The site on this DUF4911 domain-containing protein, from the Bacteroidota/Chlorobiota group, posed a mixed chemical problem: a strand edge offering backbone hydrogen bonds lay beside a patch of aromatic and aliphatic side chains, with acidic residues around both. An 86-residue minibinder had to cover the nonpolar surface while accommodating those charges.

Target sequence: MTDQPEYEYSPLTRTLTEGGRSIEVYIFREKGAKTWFLEVVDDHDHSSVWEESFTSDAQALGMVQRIIREEGFVAFLGPGPDDEEEVTK

Starting binder: SNIVRIPRKELKKNSERLVYEAYKKGFIDEKTAEDTYELISKGKYIPALIYLFSKLSDKEAKEVLKYVPKEIARKLERLFVDGPFR

Folding the sequences together gives this model.
Amino acid sequence: MTDQPEYEYSPLTRTLTEGGRSIEVYIFREKGAKTWFLEVVDDHDHSSVWEESFTSDAQALGMVQRIIREEGFVAFLGPGPDDEEEVTK
Amino acid sequence: SNIVRIPRKELKKNSERLVYEAYKKGFIDEKTAEDTYELISKGKYIPALIYLFSKLSDKEAKEVLKYVPKEIARKLERLFVDGPFR
Repeated sequence: MTDQPEYEYSPLTRTLTEGGRSIEVYIFREKGAKTWFLEVVDDHDHSSVWEESFTSDAQALGMVQRIIREEGFVAFLGPGPDDEEEVTK
Repeated sequence: SNIVRIPRKELKKNSERLVYEAYKKGFIDEKTAEDTYELISKGKYIPALIYLFSKLSDKEAKEVLKYVPKEIARKLERLFVDGPFR
């Protein structure tokens, strides 16, 4: 039975680093799909998930690089412990 | 760009709750629940949620979303009910 999903990650999936901070860029899809999904996770475990899919893995990576160029690496960095939405206490 | 931001600890906790509630309500079978929990155990929360919501009708999805905090439910609804993962 093969109704279980099989996901694959693009070989463009990678870690980007700047100024001692890092983000992991996950570019993935269900096997057989034509388009790619994009998730970026910073080194404080905050996830940024795009509400769109990409026709190629290169375009997904390009979106991340464009945001870094236009808004800065900080665009993907979540708050530190004192800035985090940890109103959870 | 349209980006949803959420701490991964919230993704983990709420994906676990959603799978449990969906199974308890009979919206998914045991195999679906097991497969989804396996993805969660590997830290693959977005793939897990894509899979879970692919097995739920719109009504079922909105019903289980009542079991997570409203702020989280809105974010998950944007991605997995009203968004491209649907």

All structures and binding outcomes here were computed, not measured. Each mutant was built on and compared with the baseline, the best design up to that point.

## Mutant 1

Binder arginine 5 went to lysine, arginine 8 to valine and leucine 11 to alanine. Arg5 had hydrogen-bonded to target Ser48 and the Ala75 backbone, while Leu11 grazed target Ser47. Arg8 had formed salt bridges with target Glu39 and Asp45 and rested against Val41.

Swapped into the baseline, these substitutions impaired predicted binding. The pose shifted, Lys5 lost the Ser48 hydrogen bond, Val8 only brushed the target and Ala11 lost contact. Removing a long cation from an acidic patch was a plausible cause, though it was not tested alone.

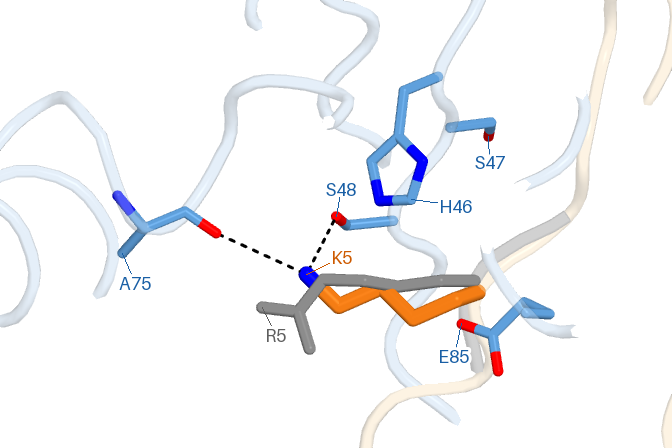
Binder arginine 5 to lysine near target Ser48 and Ala75, with the old side chain gray, the new one orange and target residues blue. These views use one predicted model apiece and draw its polar contacts as dashes; the text counts only contacts that most of the models share.

## Mutant 2

Binder aspartate 35, in the second helix, went to tyrosine. It had lain against target Gln4.

What this did was boost predicted binding, and the mutant became the baseline. Tyr35 touched target Gln4 and Pro5 and hydrogen-bonded to the Pro5 backbone, while binder Tyr51 gained a hydrogen bond to the target's Asp3 backbone. A neutral ring probably suited this acidic, proline-containing segment better than a carboxylate.

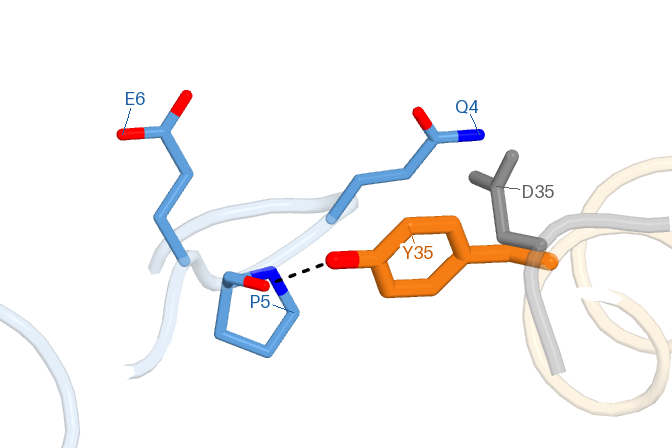
Binder aspartate 35 to tyrosine beside target Gln4, Pro5 and Glu6.

## Mutant 3

Binder serine 1 went to asparagine, proline 47 to asparagine and phenylalanine 85 to tyrosine. Ser1 had hydrogen-bonded to target Glu52 and touched Met63. Pro47 had covered target Tyr7 and Phe28, and Phe85 target Phe37 and Val49.

This mutant was predicted to bind worse and was dropped. Asn1 lost the hydrogen bond and Asn47 lost Phe28, whereas Tyr85 kept its contacts and added a hydrogen bond to the target's Trp50 backbone. A polar amide on the aromatic patch may have contributed to the decline.

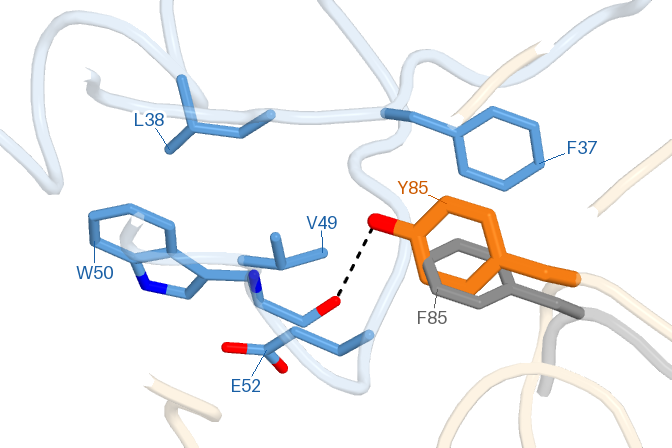
Binder phenylalanine 85 to tyrosine near target Phe37, Val49 and Trp50.

## Mutant 4

Binder arginine 5 went to serine, leucine 39 to methionine and lysine 44 to leucine. Arg5 had bonded to target Ser48 and Ala75; Leu39 and Lys44 had skimmed target Tyr7 and Tyr9, respectively.

Grafting these onto the baseline loosened its modelled grip. Leu44 settled against Tyr9, but Met39 made no lasting contact and Ser5 touched only target His46. Serine was probably too short to reach arginine's hydrogen-bond partners, although the substitutions were not separated.

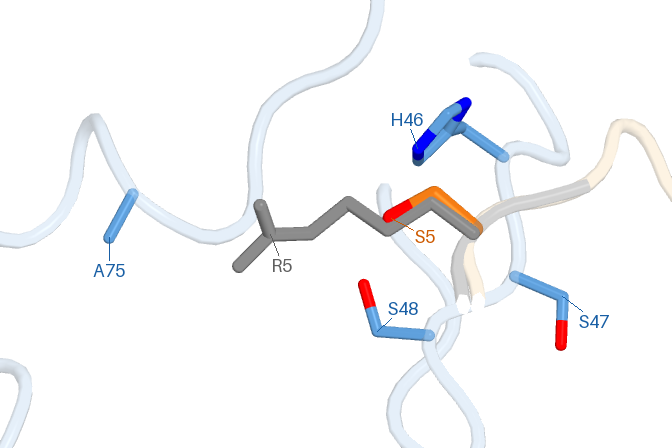
Binder arginine 5 to serine near target His46, Ser48 and Ala75.

## Mutant 5

Binder valine 4 went to serine and lysine 31 to leucine. Val4, in the binder's strand, had paired with the backbone of target Val49 and leaned on Glu51. Lys31 had grazed target Gln4.

Predicted affinity decreased relative to the baseline. Ser4 kept the pairing and hydrogen-bonded to Glu51, and Leu31 remained marginal. Binder Ile50 moved from target Phe37 to Tyr7, and the contacts with the target's N-terminal segment thinned. An exposed hydrogen bond may have been poor compensation for valine's nonpolar bulk and strand preference.

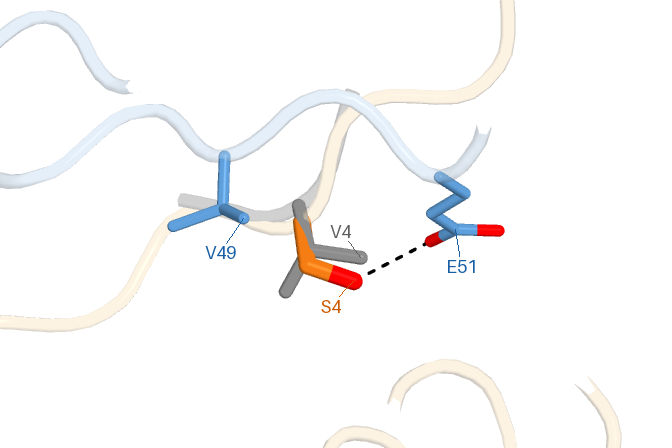
Binder valine 4 to serine beside target Val49 and Glu51.

## Mutant 6

Binder leucine 39 went to glutamine and leucine 79 to phenylalanine. Leu39 had brushed target Tyr7, while Leu79, in the last helix, had sat against target Val49 and Glu51.

According to the prediction, this mutant bound far worse than the baseline. Gln39 lost contact; Phe79 kept leucine's partners and also reached target Trp50. Binder Pro84 left target Glu52, and Tyr51 lost its bond to target Asp3. The ring may have crowded the interface, or glutamine may have disturbed the binder's own packing.

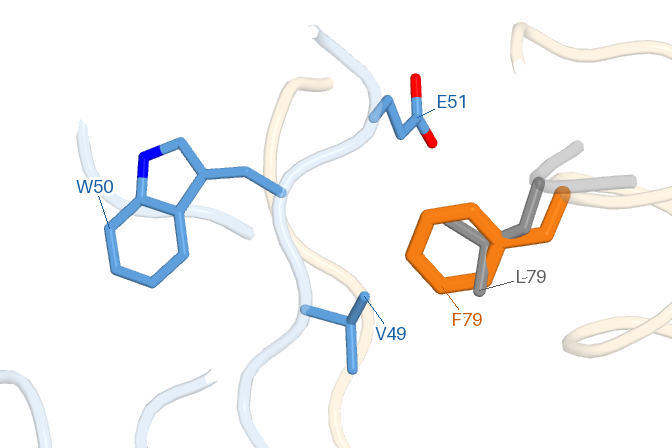
Binder leucine 79 to phenylalanine near target Val49, Trp50 and Glu51.

## Mutant 7

Binder asparagine 2 went to histidine, isoleucine 3 to glutamate and valine 4 to leucine. Asn2 and Val4 had paired with the backbones of target Glu51 and Val49, and both touched Glu51. Ile3 had rested on target Ser48 and Trp50.

Introduced into the baseline, the substitutions severely impaired predicted binding. The backbone pairing survived and Leu4 still touched Glu51, but His2 no longer lay against it and Glu3 lost Ser48. A carboxylate against tryptophan on an acidic target was the likeliest liability, though it was never isolated.

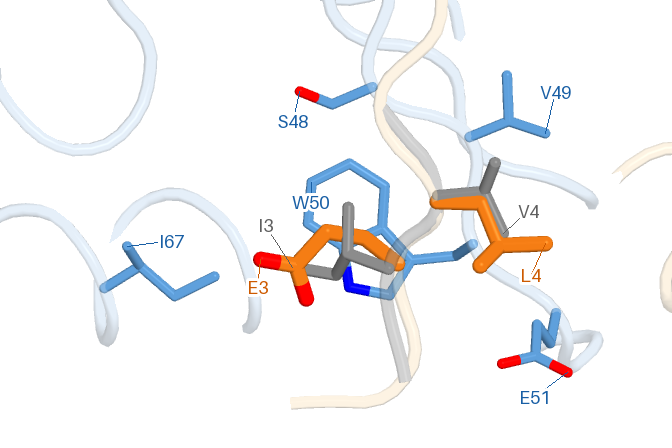
Binder valine 4 to leucine and isoleucine 3 to glutamate along target Ser48, Val49, Trp50 and Glu51.

## Mutant 8

Binder tyrosine 51, in the third helix, went to phenylalanine. It had touched target Pro5 and hydrogen-bonded to the Asp3 backbone.

The substitution left predicted binding about as it was, and it was not kept. Phe51 lay against both Asp3 and Pro5 without the hydrogen bond, suggesting that the hydroxyl contributed little.

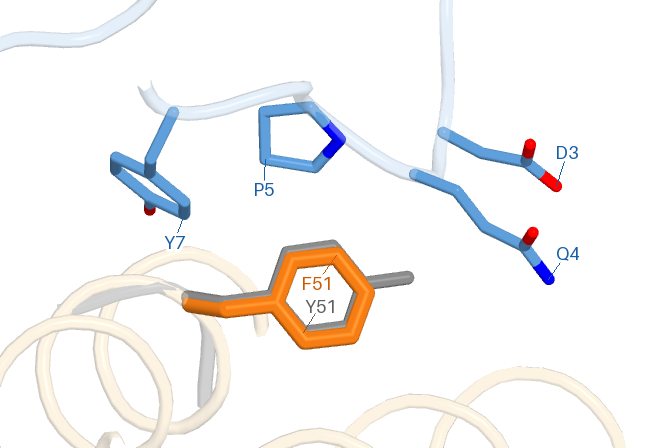
Binder tyrosine 51 to phenylalanine near target Asp3, Gln4 and Pro5.

## Mutant 9

Binder leucine 79, which had contacted target Val49 and Glu51, went to glutamate.

This mutant was dropped, with far worse predicted binding. Glu79 sat close to the like charge of Glu51, and both it and binder Phe85 lost Val49. Repulsion and the loss of nonpolar cover probably acted together.

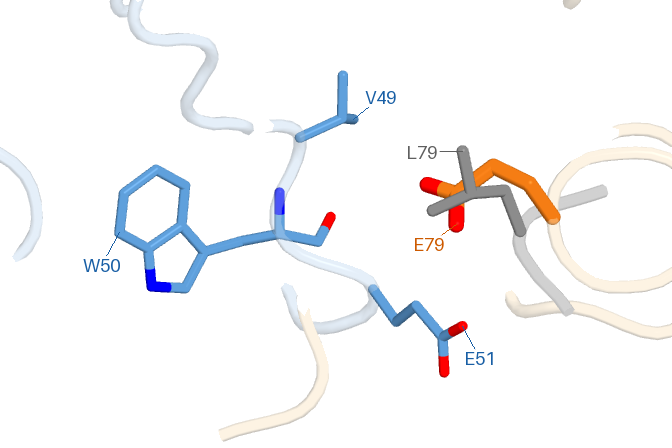
Binder leucine 79 to glutamate near target Val49, Trp50 and Glu51.

## Mutant 10

Binder threonine 32, in the second helix, went to valine. It had made no persistent contact with the target.

Grafting valine onto the baseline left its modelled grip essentially unchanged, and threonine stayed. Val32 also remained clear of the target, so a similarly shaped side chain presumably had little to alter.

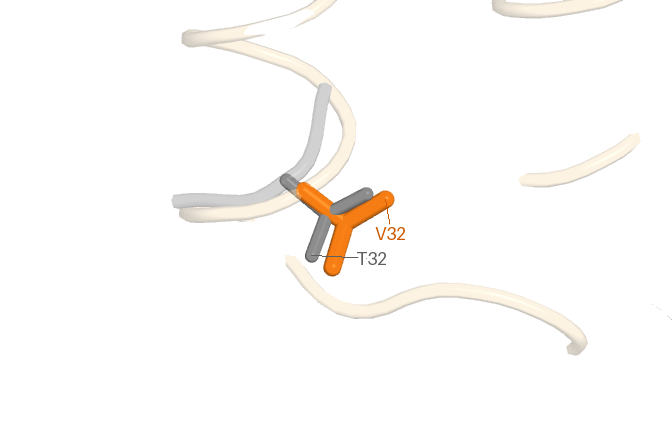
Binder threonine 32 to valine, with no target residue close enough to be drawn.

## Mutant 11

Binder valine 4 went to threonine and tyrosine 35 to histidine. Val4 had contacted target Val49 and Glu51; Tyr35 had touched target Gln4 and Pro5 and bonded to the latter's backbone.

Computed affinity fell below the baseline's. Thr4 kept the strand pairing and hydrogen-bonded to Glu51. His35 retained both neighbors but lost its hydrogen bond, and binder Tyr51 lost its bond to target Asp3. Either the shorter ring or the added polarity at position 4 could have been responsible.

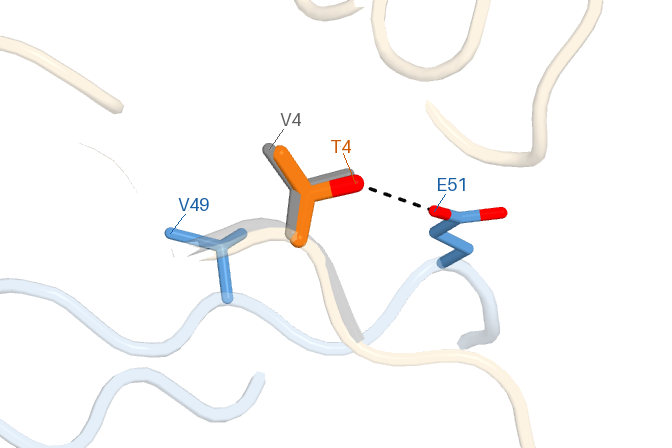
Binder valine 4 to threonine beside target Val49 and Glu51.

## Mutant 12

Binder isoleucine 6 went to arginine. Its contact had been a backbone pairing with target Ser47.

According to the prediction, the mutant bound far worse than the baseline. It could not be placed reliably on the target, so no contacts could explain the result. Isoleucine may have anchored the strand against the binder's core, a role ill suited to a long, charged side chain.

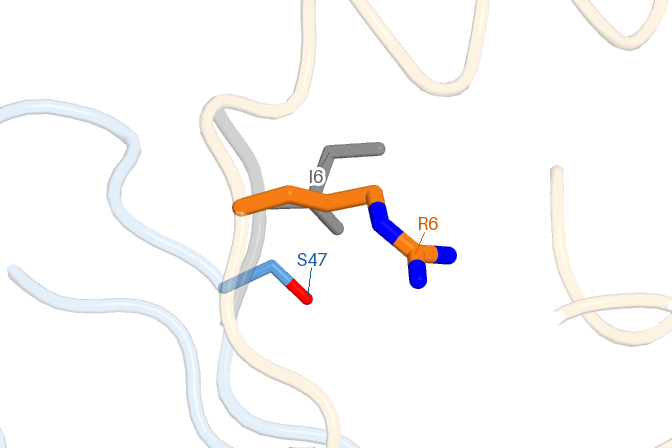
Binder isoleucine 6 to arginine beside target Ser47.

## Mutant 13

Binder proline 7 went to serine and proline 47 to isoleucine. Pro7 had rested on target His46, and Pro47 on target Tyr7 and Phe28.

Swapped into the baseline, the pair boosted predicted binding, and both were carried forward. Ser7 only skimmed the target, while Ile47 kept both aromatic partners. Binder Ile50 moved from target Phe37 to Tyr7, Arg8 lost its salt bridge to target Glu39, and Tyr35 stopped resting on target Pro5. Isoleucine may have fitted the rings better, or serine relaxed the strand's end; the contacts did not clearly explain the gain.

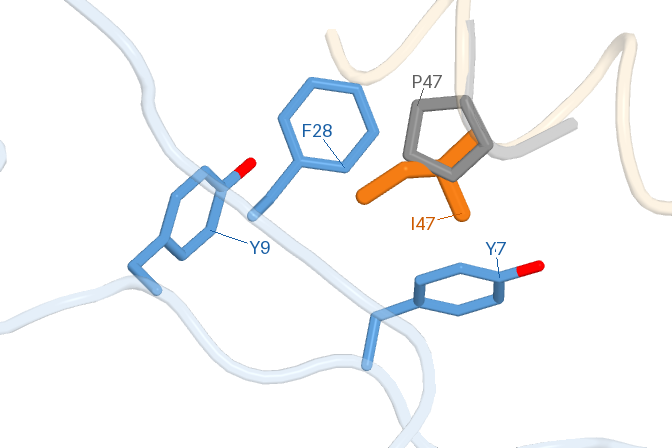
Binder proline 47 to isoleucine near target Tyr7, Tyr9 and Phe28.

## Mutant 14

Binder aspartate 29 went to serine and tyrosine 51 to phenylalanine. Asp29 had lain in a loop with no lasting target contact, and Tyr51 had engaged target Pro5 and the Asp3 backbone.

Together they left predicted binding much as it was, and neither was kept. Ser29 stayed off the target and Phe51 retained only Pro5. The hydroxyl again appeared dispensable.

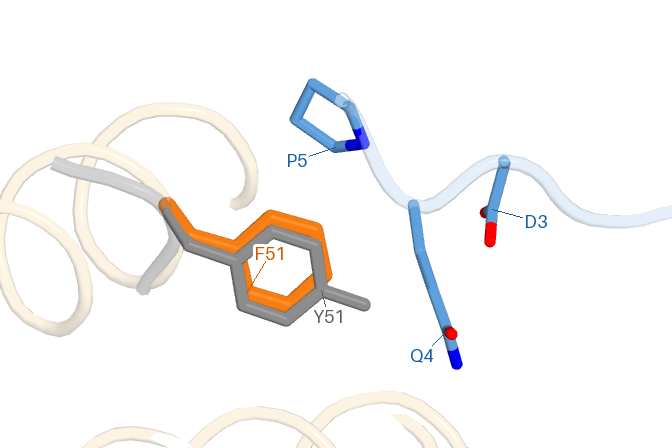
Binder tyrosine 51 to phenylalanine beside target Asp3, Gln4 and Pro5.

## Mutant 15

Binder asparagine 2 went to leucine, isoleucine 6 to valine and glutamate 71 to aspartate. Asn2 had touched and paired with target Glu51, Ile6 had paired with target Ser47, and Glu71 had made no sustained contact.

The mutant showed no clear predicted gain or loss, so the baseline stood. Leu2 no longer lay against Glu51, but both backbone pairings held, and Asp71 stayed clear. Valine probably preserved the nonpolar, branched character that arginine had lacked at position 6.

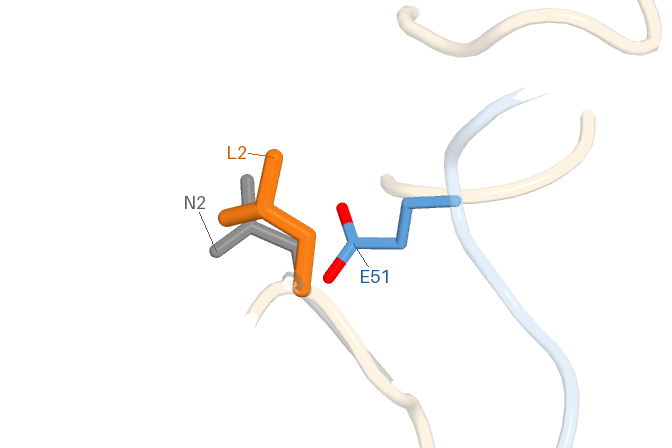
Binder asparagine 2 to leucine beside target Glu51.

## Mutant 16

Binder arginine 5 went to lysine, lysine 44 to glutamate and valine 81 to isoleucine. Arg5 had touched target His46 and hydrogen-bonded to Ser48, Lys44 had grazed target Tyr9, and Val81 had no regular contact.

Grafting these onto the baseline improved its modelled grip, and all were kept. Lys5 hydrogen-bonded to target Ser48 and the Ala75 backbone, Glu44 hydrogen-bonded to Tyr9, and Ile81 remained off the target. The added bonds plausibly helped, though no substitution could be credited alone. Lysine's presence here suggested that it had not been the main problem in mutant 1.

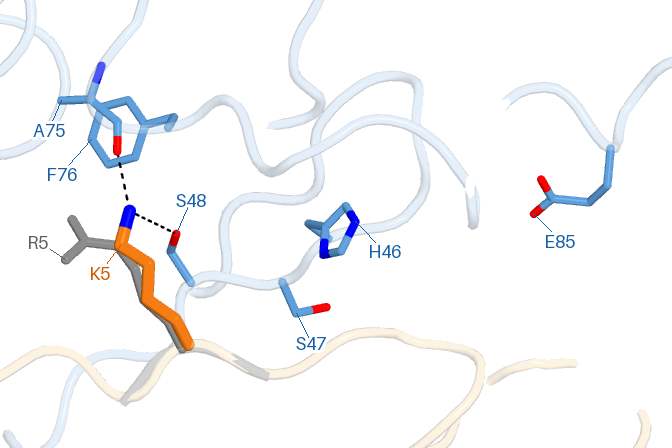
Binder arginine 5 to lysine near target His46, Ser48 and Ala75.

## What the target favored

Mutant 16 was the best design, combining Tyr35, Ser7, Ile47, Lys5, Glu44 and Ile81. It had a confidently modelled interface and was predicted to bind far better than the starting binder.

Final binder: SNIVKISRKELKKNSERLVYEAYKKGFIDEKTAEYTYELISKGEYIIALIYLFSKLSDKEAKEVLKYVPKEIARKLERLFIDGPFR

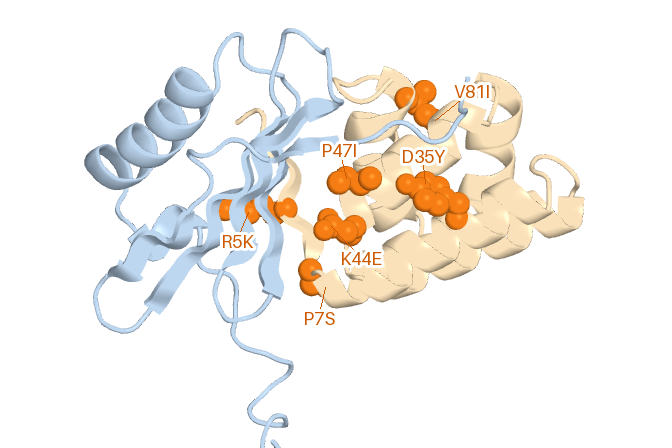
The final complex, with the target pale blue, the binder pale orange and side chains that differ from the start as orange spheres.

The predictions favored a binder strand paired through positions 2, 4 and 6 with target Glu51, Val49 and Ser47. Its preferred side chains were isoleucine at 3, valine at 4, a long cation at 5 and isoleucine or valine at 6. Binder Arg8 extended this edge to target Asp45, and Arg78 supplied a salt bridge to target Glu51.

They also favored nonpolar cover: binder Ile46, Ile47 and Ile50 over target Tyr7, Phe28 and Phe37, with Leu79 and Phe85 around target Val49. At the rim, they supported tyrosine at binder position 35, tyrosine or phenylalanine at 51 and, less certainly, glutamate at 44.

The clearest things to avoid were glutamate at binder position 79 and arginine at 6. Glutamate at 3, hydroxyls at 4, short side chains at 5 or 8, asparagine at 47 and phenylalanine at 79 were suspect, but were tested only in combinations. Overall, the predictions favored intact strand pairing and well-fitted nonpolar side chains, with added hydrogen bonds no guarantee of a gain.